# Fitting an antibody to the charged loop of an excisionase

How does a protein grip a surface whose charges would be just as comfortable in water? This site, on an excisionase from Hyphomonas sp., centers on a loop of acidic residues, glycines and prolines, flanked by helices and a strand bearing aromatic and charged side chains. A binder has to replace the water it strips from the polar groups while covering the nonpolar patches between them.

Here is the target: MDDVIERLERIERLLAEQAAQPRYLDTRQASELTGIATVTLERWRVDGEGPPYVKLGRLVKYRTTDLHEFMGARLFGST

We start from this antibody Fv: VH: QVQLVQSGAEVKKPGASVKVSCKASGYTFTKHNIHWVRQAPGQRLEWMGWINPNFGNTRYSQKFQDRVTITRDTSTTTAYMELSSLRSEDTAVYYCALKPFTLGGNVLAIWGQGTMVTVSS VL: DIVMTQSPDSLAVSLGERATINCKSSQSLHDPDLDFDSLAWYQQKPGQPPNLLIYWASTRASGVPDRFSGSGSGTDFTLTISSLQAEDVAVYYCHQGLGGISTFGGGTKVEIK

Backbone model:
């Protein structure tokens, strides 16, 4: 008999691995992931605020892991 | 563990320039902005500007923008602040400080030990 | 530009007593996109760099004793030291970081009475 708890734990690990998987998002994708408006993310780059970003050629990209860390700090800090 | 170690004290004549270094260690240098703040003897803290070490872009206080240049070298994980056309009122302790990207509002969590710059004629 | 005004300029408090420092800003420090007030408190002892105490008006930085607390919102903020200790003798600065620039208050020197 398969253990339902083991299946749930496997799903949780897979979701955690995907959430931790490094990849690069553009500003629109970062906005979709975080719920933060693109204009806010763009303004933060000028203000030295918000998640860190990198230059890939002429493109501005965000690392997904940095976006998650930024969002985690906002959630815990605001509560 | 996270440290900002600054260059040693400097004595300068009016009209000269000074360049203070800030060596960072214990974290990923390119993820967090470095700020520069000075304090003249007996005076309040005065913010000078910041650099994003990844892009090298900067923001300067209006007071200093004509005379300050903030730079970095990612290969040595070192930030620099250069102040030109020095005057006697530029005599101060100059600090670098770390702004974690998770702490919005220019929160300066870790500070260097400070560099005394004396400008005397 | 945002002006930061601290009061009092100096404060003498007996050991074990409460110290209260006020900071007012010329405009609201709330940033709805950051979802907090952009106000921090720093402690500076003679010959030392500043040390972060409180950020986002009321969040205590790591390693800061529970006797330090921040309160207030908008334009009016308070740092409270609930039971002053000898090592708390210092100058305290409020700081605003709204809009990518920073301004410090004039400082409040805390001494033992």

Numbering runs sequentially along each chain, and antibody residues are marked VH or VL. The structures and every shift in binding come from computation, not experiment. A script picks the substitutions, and each candidate is built on the running best and compared with it.

## 1. VL T59→I

We begin in CDR-L2, where VL T59 only grazes target G77. With isoleucine there, predicted affinity is essentially unchanged. The new side chain finds no lasting contact, so this position probably contributes little. The starting design remains the running best.

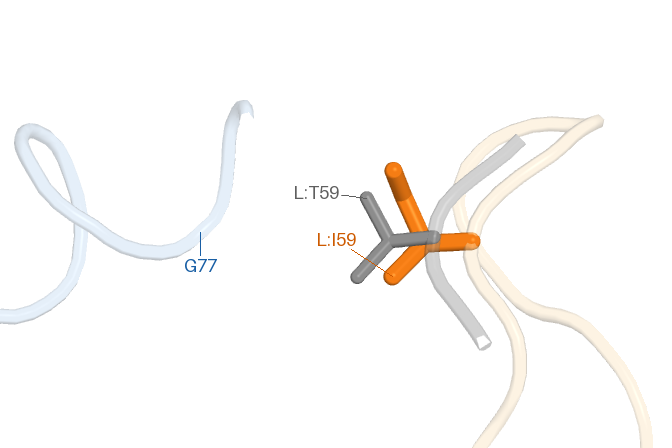
VL T59→I near target G77, with the old side chain gray, the new one orange and target residues blue. Only one of the repeated predictions is pictured each time, with dashes for its possible hydrogen bonds; the description keeps to bonds found in a majority of the models.

## 2. VH W50→Y

VH W50, in CDR-H2, lies against target V46, D47 and G48. Tyrosine gives lower predicted affinity and no reliable model of the complex. Its smaller ring may cover this stretch less well than the broad indole, so tryptophan stays.

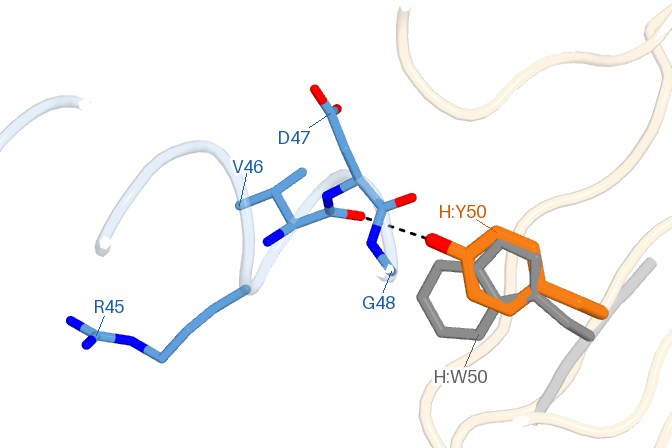
VH W50→Y beside target R45, V46, D47 and G48.

## 3. VH K31→N, N57→K, T102→A and VL L34→K

VH K31 forms a salt bridge with target D66, VH N57 brushes target R45 and Y53, VH T102 rests on target E69 and A73, and VL L34 leans on target W44.

Predicted affinity is far lower, the binding geometry is uncertain, and the candidate is dropped. Removing a charge pair could be costly, as could trading away nonpolar contact, but we cannot single out one substitution.

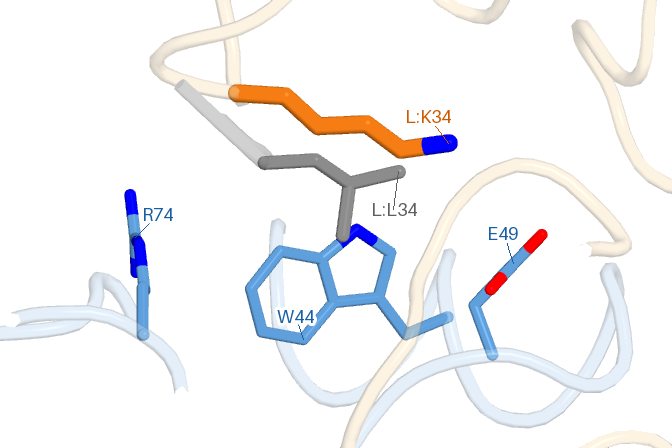
VL L34→K with target W44, E49 and R74.

## 4. VL G100→H

Now to CDR-L3, where VL G100 sits at the edge of target D47. Histidine lowers predicted affinity and leaves no dependable pose to inspect. There may be too little room for a side chain, and we keep glycine.

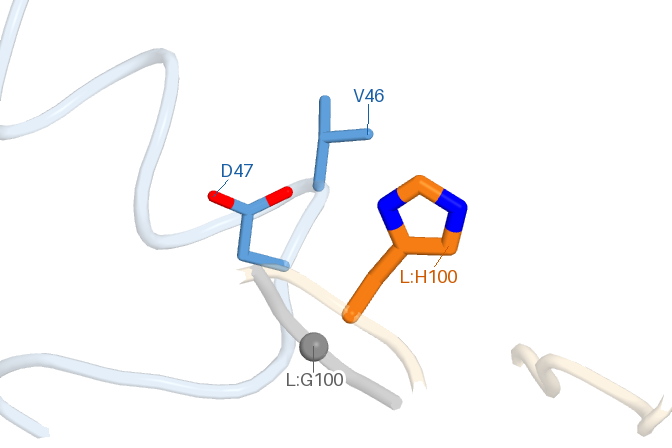
VL G100→H near target V46 and D47.

## 5. VH G105→Y

In CDR-H3, VH G105 hydrogen-bonds to target E49 through its backbone. Predicted affinity is lower with tyrosine, and the complex cannot be modelled with confidence. Glycine probably allows a close approach or a backbone turn that a bulky residue hinders. It stays too.

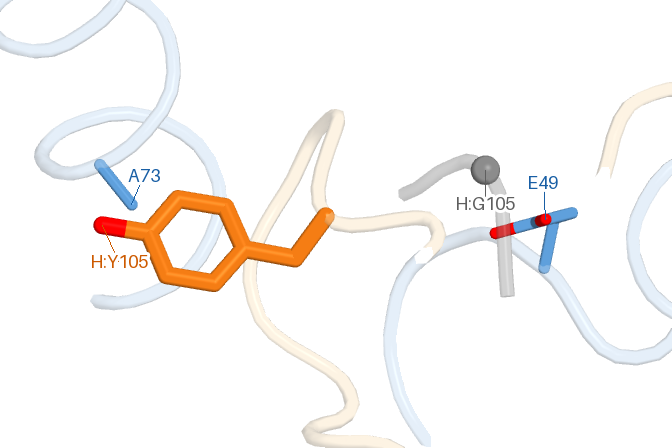
VH G105→Y, laid onto the earlier design's pose, with target E49 and A73.

## 6. VH N106→G

Next door, VH N106 also offers its backbone to target E49. With glycine, predicted affinity is higher, and this candidate becomes the running best.

The hydrogen bond survives, since it belongs to the main chain. Elsewhere, VL L34 gains contact with target R74, while VL D33 loses its bond to that residue's backbone. Shedding the side chain may let CDR-H3 settle more comfortably around the carboxylate.

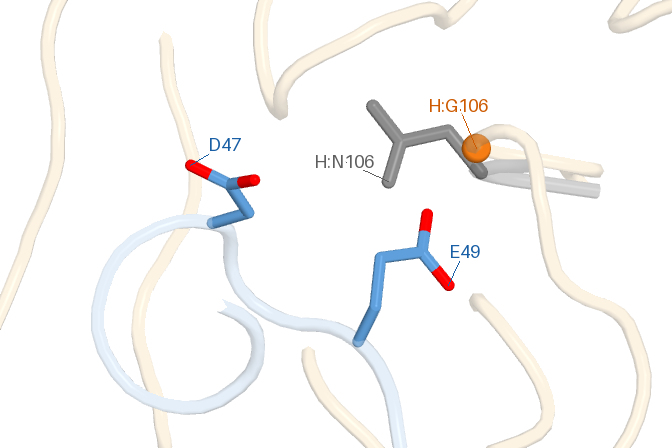
VH N106→G beside target D47 and E49.

## 7. VL F36→I

VL F36, in CDR-L1, has no persistent contact with the target. Isoleucine leaves predicted affinity about level and makes no contact either. Other interactions shuffle, with VH N57 gaining a hydrogen bond to target Y53 and VL D33 losing one to target T40, apparently to little net effect. The running best stands.

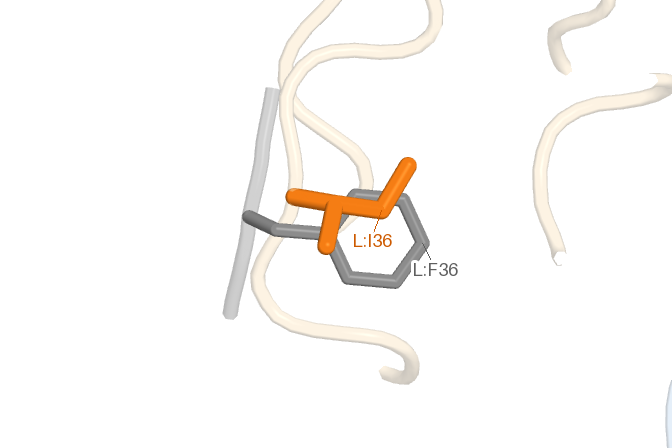
VL F36→I, with no target residue close enough to be drawn.

## 8. VL G97→S

VL G97, in CDR-L3, just skims target E49. Predicted affinity comes out lower for serine, so we retain glycine. Serine skims the same residue, and VH R59 even gains a hydrogen bond to the backbone of target V46. The contacts do not explain the decline.

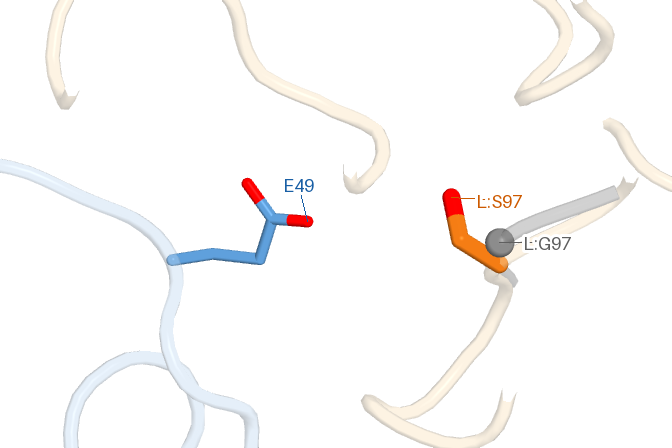
VL G97→S near target E49.

## 9. VH N33→D, F55→Q, L103→G and G106→R

VH N33 hydrogen-bonds to the backbone of target G48, and VH F55 covers target Y53, V54 and K55. VH L103 grazes target E49, which the backbone of VH G106 binds.

Together, the substitutions lower predicted affinity and are discarded. VH D33 nearly loses touch with target G48. VH Q55 contacts target Y53 and bonds to its backbone, while VH G103 makes a main-chain hydrogen bond with target F70. VH R106 forms a salt bridge with target E49, but VH K99 loses its own. The new charge pair may merely displace the old one, though no substitution is tested separately.

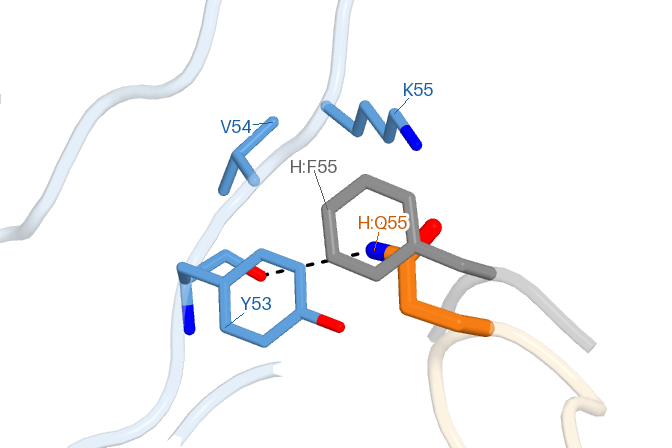
VH F55→Q with target Y53, V54 and K55.

## 10. VH T102→L

VH T102 sits against target E69 and A73 on a helix. For leucine, predicted affinity hardly moves. The side chain now lies on target F70 and A73, VH K31 gains a salt bridge with target E69, and VL W56 leaves target G77. These and other exchanges seem to cancel, and threonine remains.

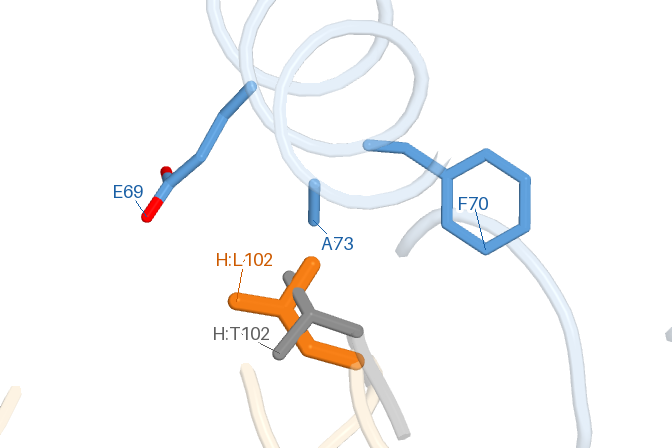
VH T102→L against target E69, F70 and A73.

## 11. VH F55→V, K99→Y, F101→W and G104→T

VH F55 covers target Y53 through K55, and VH F101 nestles against target P52, E69 and F70. VH K99 forms a salt bridge with target E49, which VH G104 lightly touches.

The candidate has far lower predicted affinity, yields no trustworthy pose and is set aside. Losing the lysine's charge or crowding CDR-H3 could account for this, but the contributions cannot be separated.

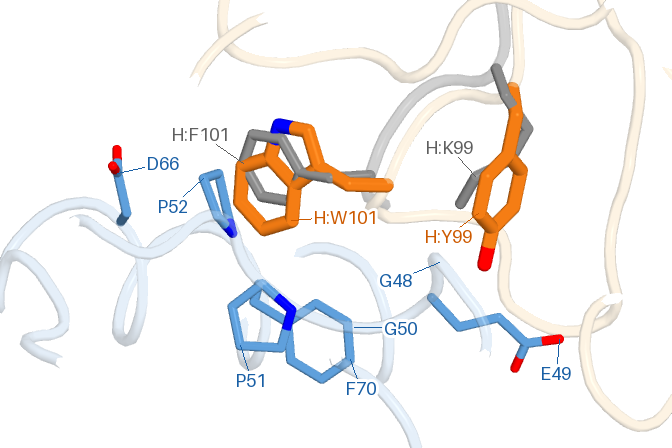
VH F101→W and K99→Y around target G48 through P52, D66 and F70.

## 12. VH N54→S and VL H30→F, F36→I, A57→G

VH N54 hydrogen-bonds to the backbone of target Y53, while none of the three VL residues holds a steady contact. Predicted affinity is higher, and all four substitutions enter the running best.

VH S54 keeps the hydrogen bond, and the VL positions still stand clear of the target. New links join VH K31 to target E69, VH N57 to target Y53 and VH R59 to the backbone of target V46. Meanwhile, VL D33 loses its bond to target T40 and VL L34 leaves target R74. The loops may be seated better, but credit belongs to the group; VL F36→I alone made little difference earlier.

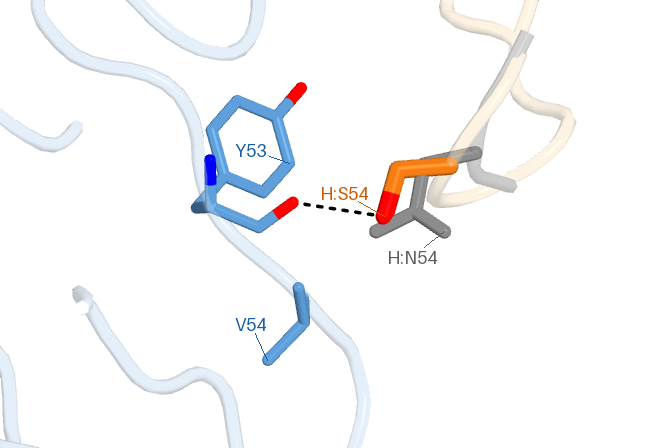
VH N54→S beside target Y53 and V54.

## 13. VL G100→M

We return to VL G100, at the fringe of target D47. Methionine gives far lower predicted affinity and is not kept.

It does reach target V46 and D47, and its backbone bonds to the latter. But VH W50 loses contact with target V46, and VH R59 loses its salt bridge with target D47. As with histidine, a side chain here seems to intrude on space its neighbors need.

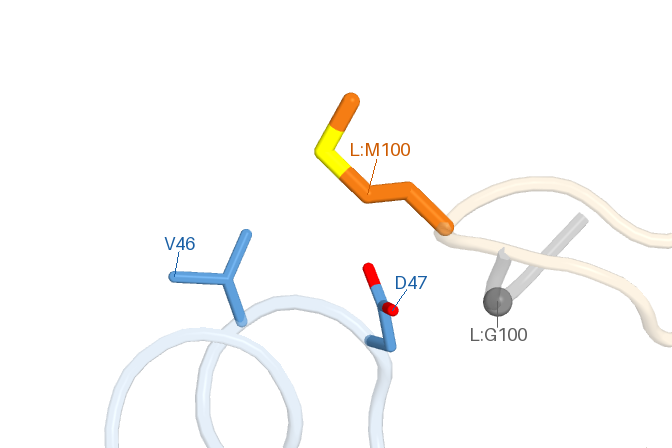
VL G100→M against target V46 and D47.

## 14. VH F55→V

VH F55 now spans target Y53, V54, K55 and V60. With valine as the only change, predicted affinity is higher, and we have a new running best.

Valine touches just target Y53 and K55, and VH N52 loses its hydrogen bond to target Y53, so the contacts offer no clear explanation. A compact side chain may fit the strand with less strain. Candidate 11 also carried this valine, which suggests its trouble lay in the accompanying substitutions or the earlier background.

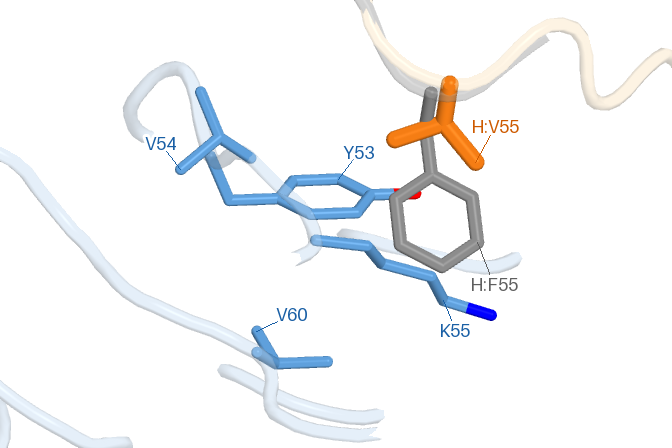
VH F55→V with target Y53, V54, K55 and V60.

## 15. VH K99→R and VL D33→Y, G99→N, G100→I

VH K99 pairs with target E49. VL D33 touches target T40 and W44, forms a salt bridge with target R43, and makes a backbone hydrogen bond with target R74. VL G99 and G100 both graze target D47.

Predicted affinity is far lower, so the running best holds. VH R99 keeps its salt bridge and adds a bond to the backbone of target G48. VL Y33 preserves the aspartate's contacts except the bridge to target R43. VL N99 makes no steady contact, while VL I100 presses on target D47, which again loses VH R59. The broken charge pairs are plausible causes, although neither is isolated.

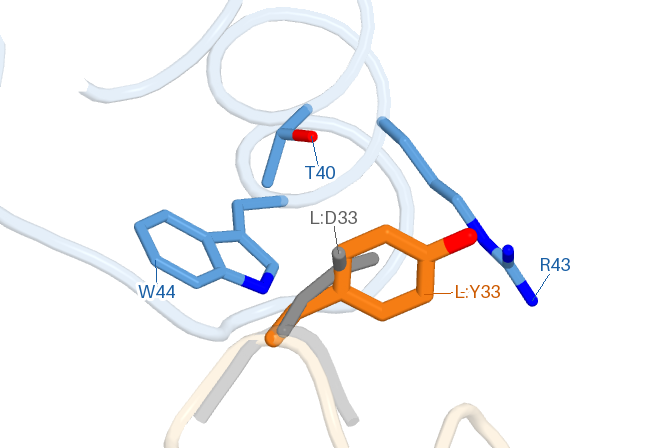
VL D33→Y near target T40, R43 and W44.

## What this target asks of a binder

The best design overall is candidate 14: VH: QVQLVQSGAEVKKPGASVKVSCKASGYTFTKHNIHWVRQAPGQRLEWMGWINPSVGNTRYSQKFQDRVTITRDTSTTTAYMELSSLRSEDTAVYYCALKPFTLGGGVLAIWGQGTMVTVSS VL: DIVMTQSPDSLAVSLGERATINCKSSQSLFDPDLDIDSLAWYQQKPGQPPNLLIYWGSTRASGVPDRFSGSGSGTDFTLTISSLQAEDVAVYYCHQGLGGISTFGGGTKVEIK

It carries VH N54→S, F55→V and N106→G, plus VL H30→F, F36→I and A57→G. Its interface is confidently modelled, and its predicted affinity is far higher than the starting design's.

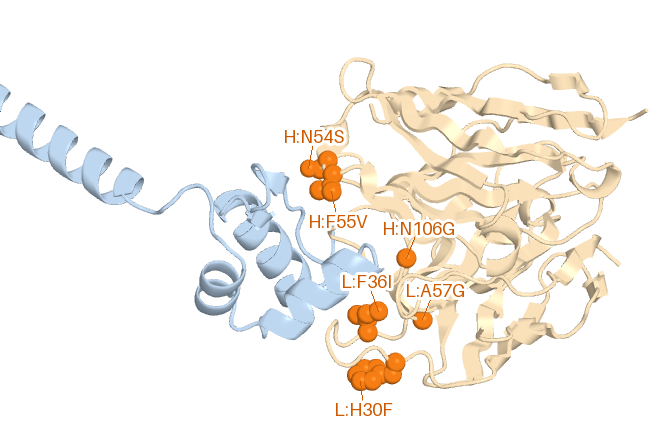
The whole final complex, with the target pale blue, the binder pale orange and side chains that differ from the start as orange spheres.

The predictions favor meeting the acidic loop with positive charge and unobstructed backbone. VH R59 pairs with target D47, and VH K99 with target E49, which also binds the main chain of glycines at VH 105 and 106. VH N33 bonds to the backbone of target G48, beside the broad ring of VH W50.

On the strand side, the favored arrangement has a compact nonpolar residue at VH 55, with small polar ones at VH 54 and 57 bonding to target Y53. Toward the helices, it retains VH F101 on target P52 and F70, VL L34 on target W44, and the charge pairs of VH K31 with target D66 and VL D33 with target R43, although these binder residues are only ever changed in groups.

The predictions argue against shrinking VH W50 to tyrosine, adding side chains at VH G105, VL G97 or VL G100, and gaining new contacts at the expense of the salt bridges to target D47 and E49.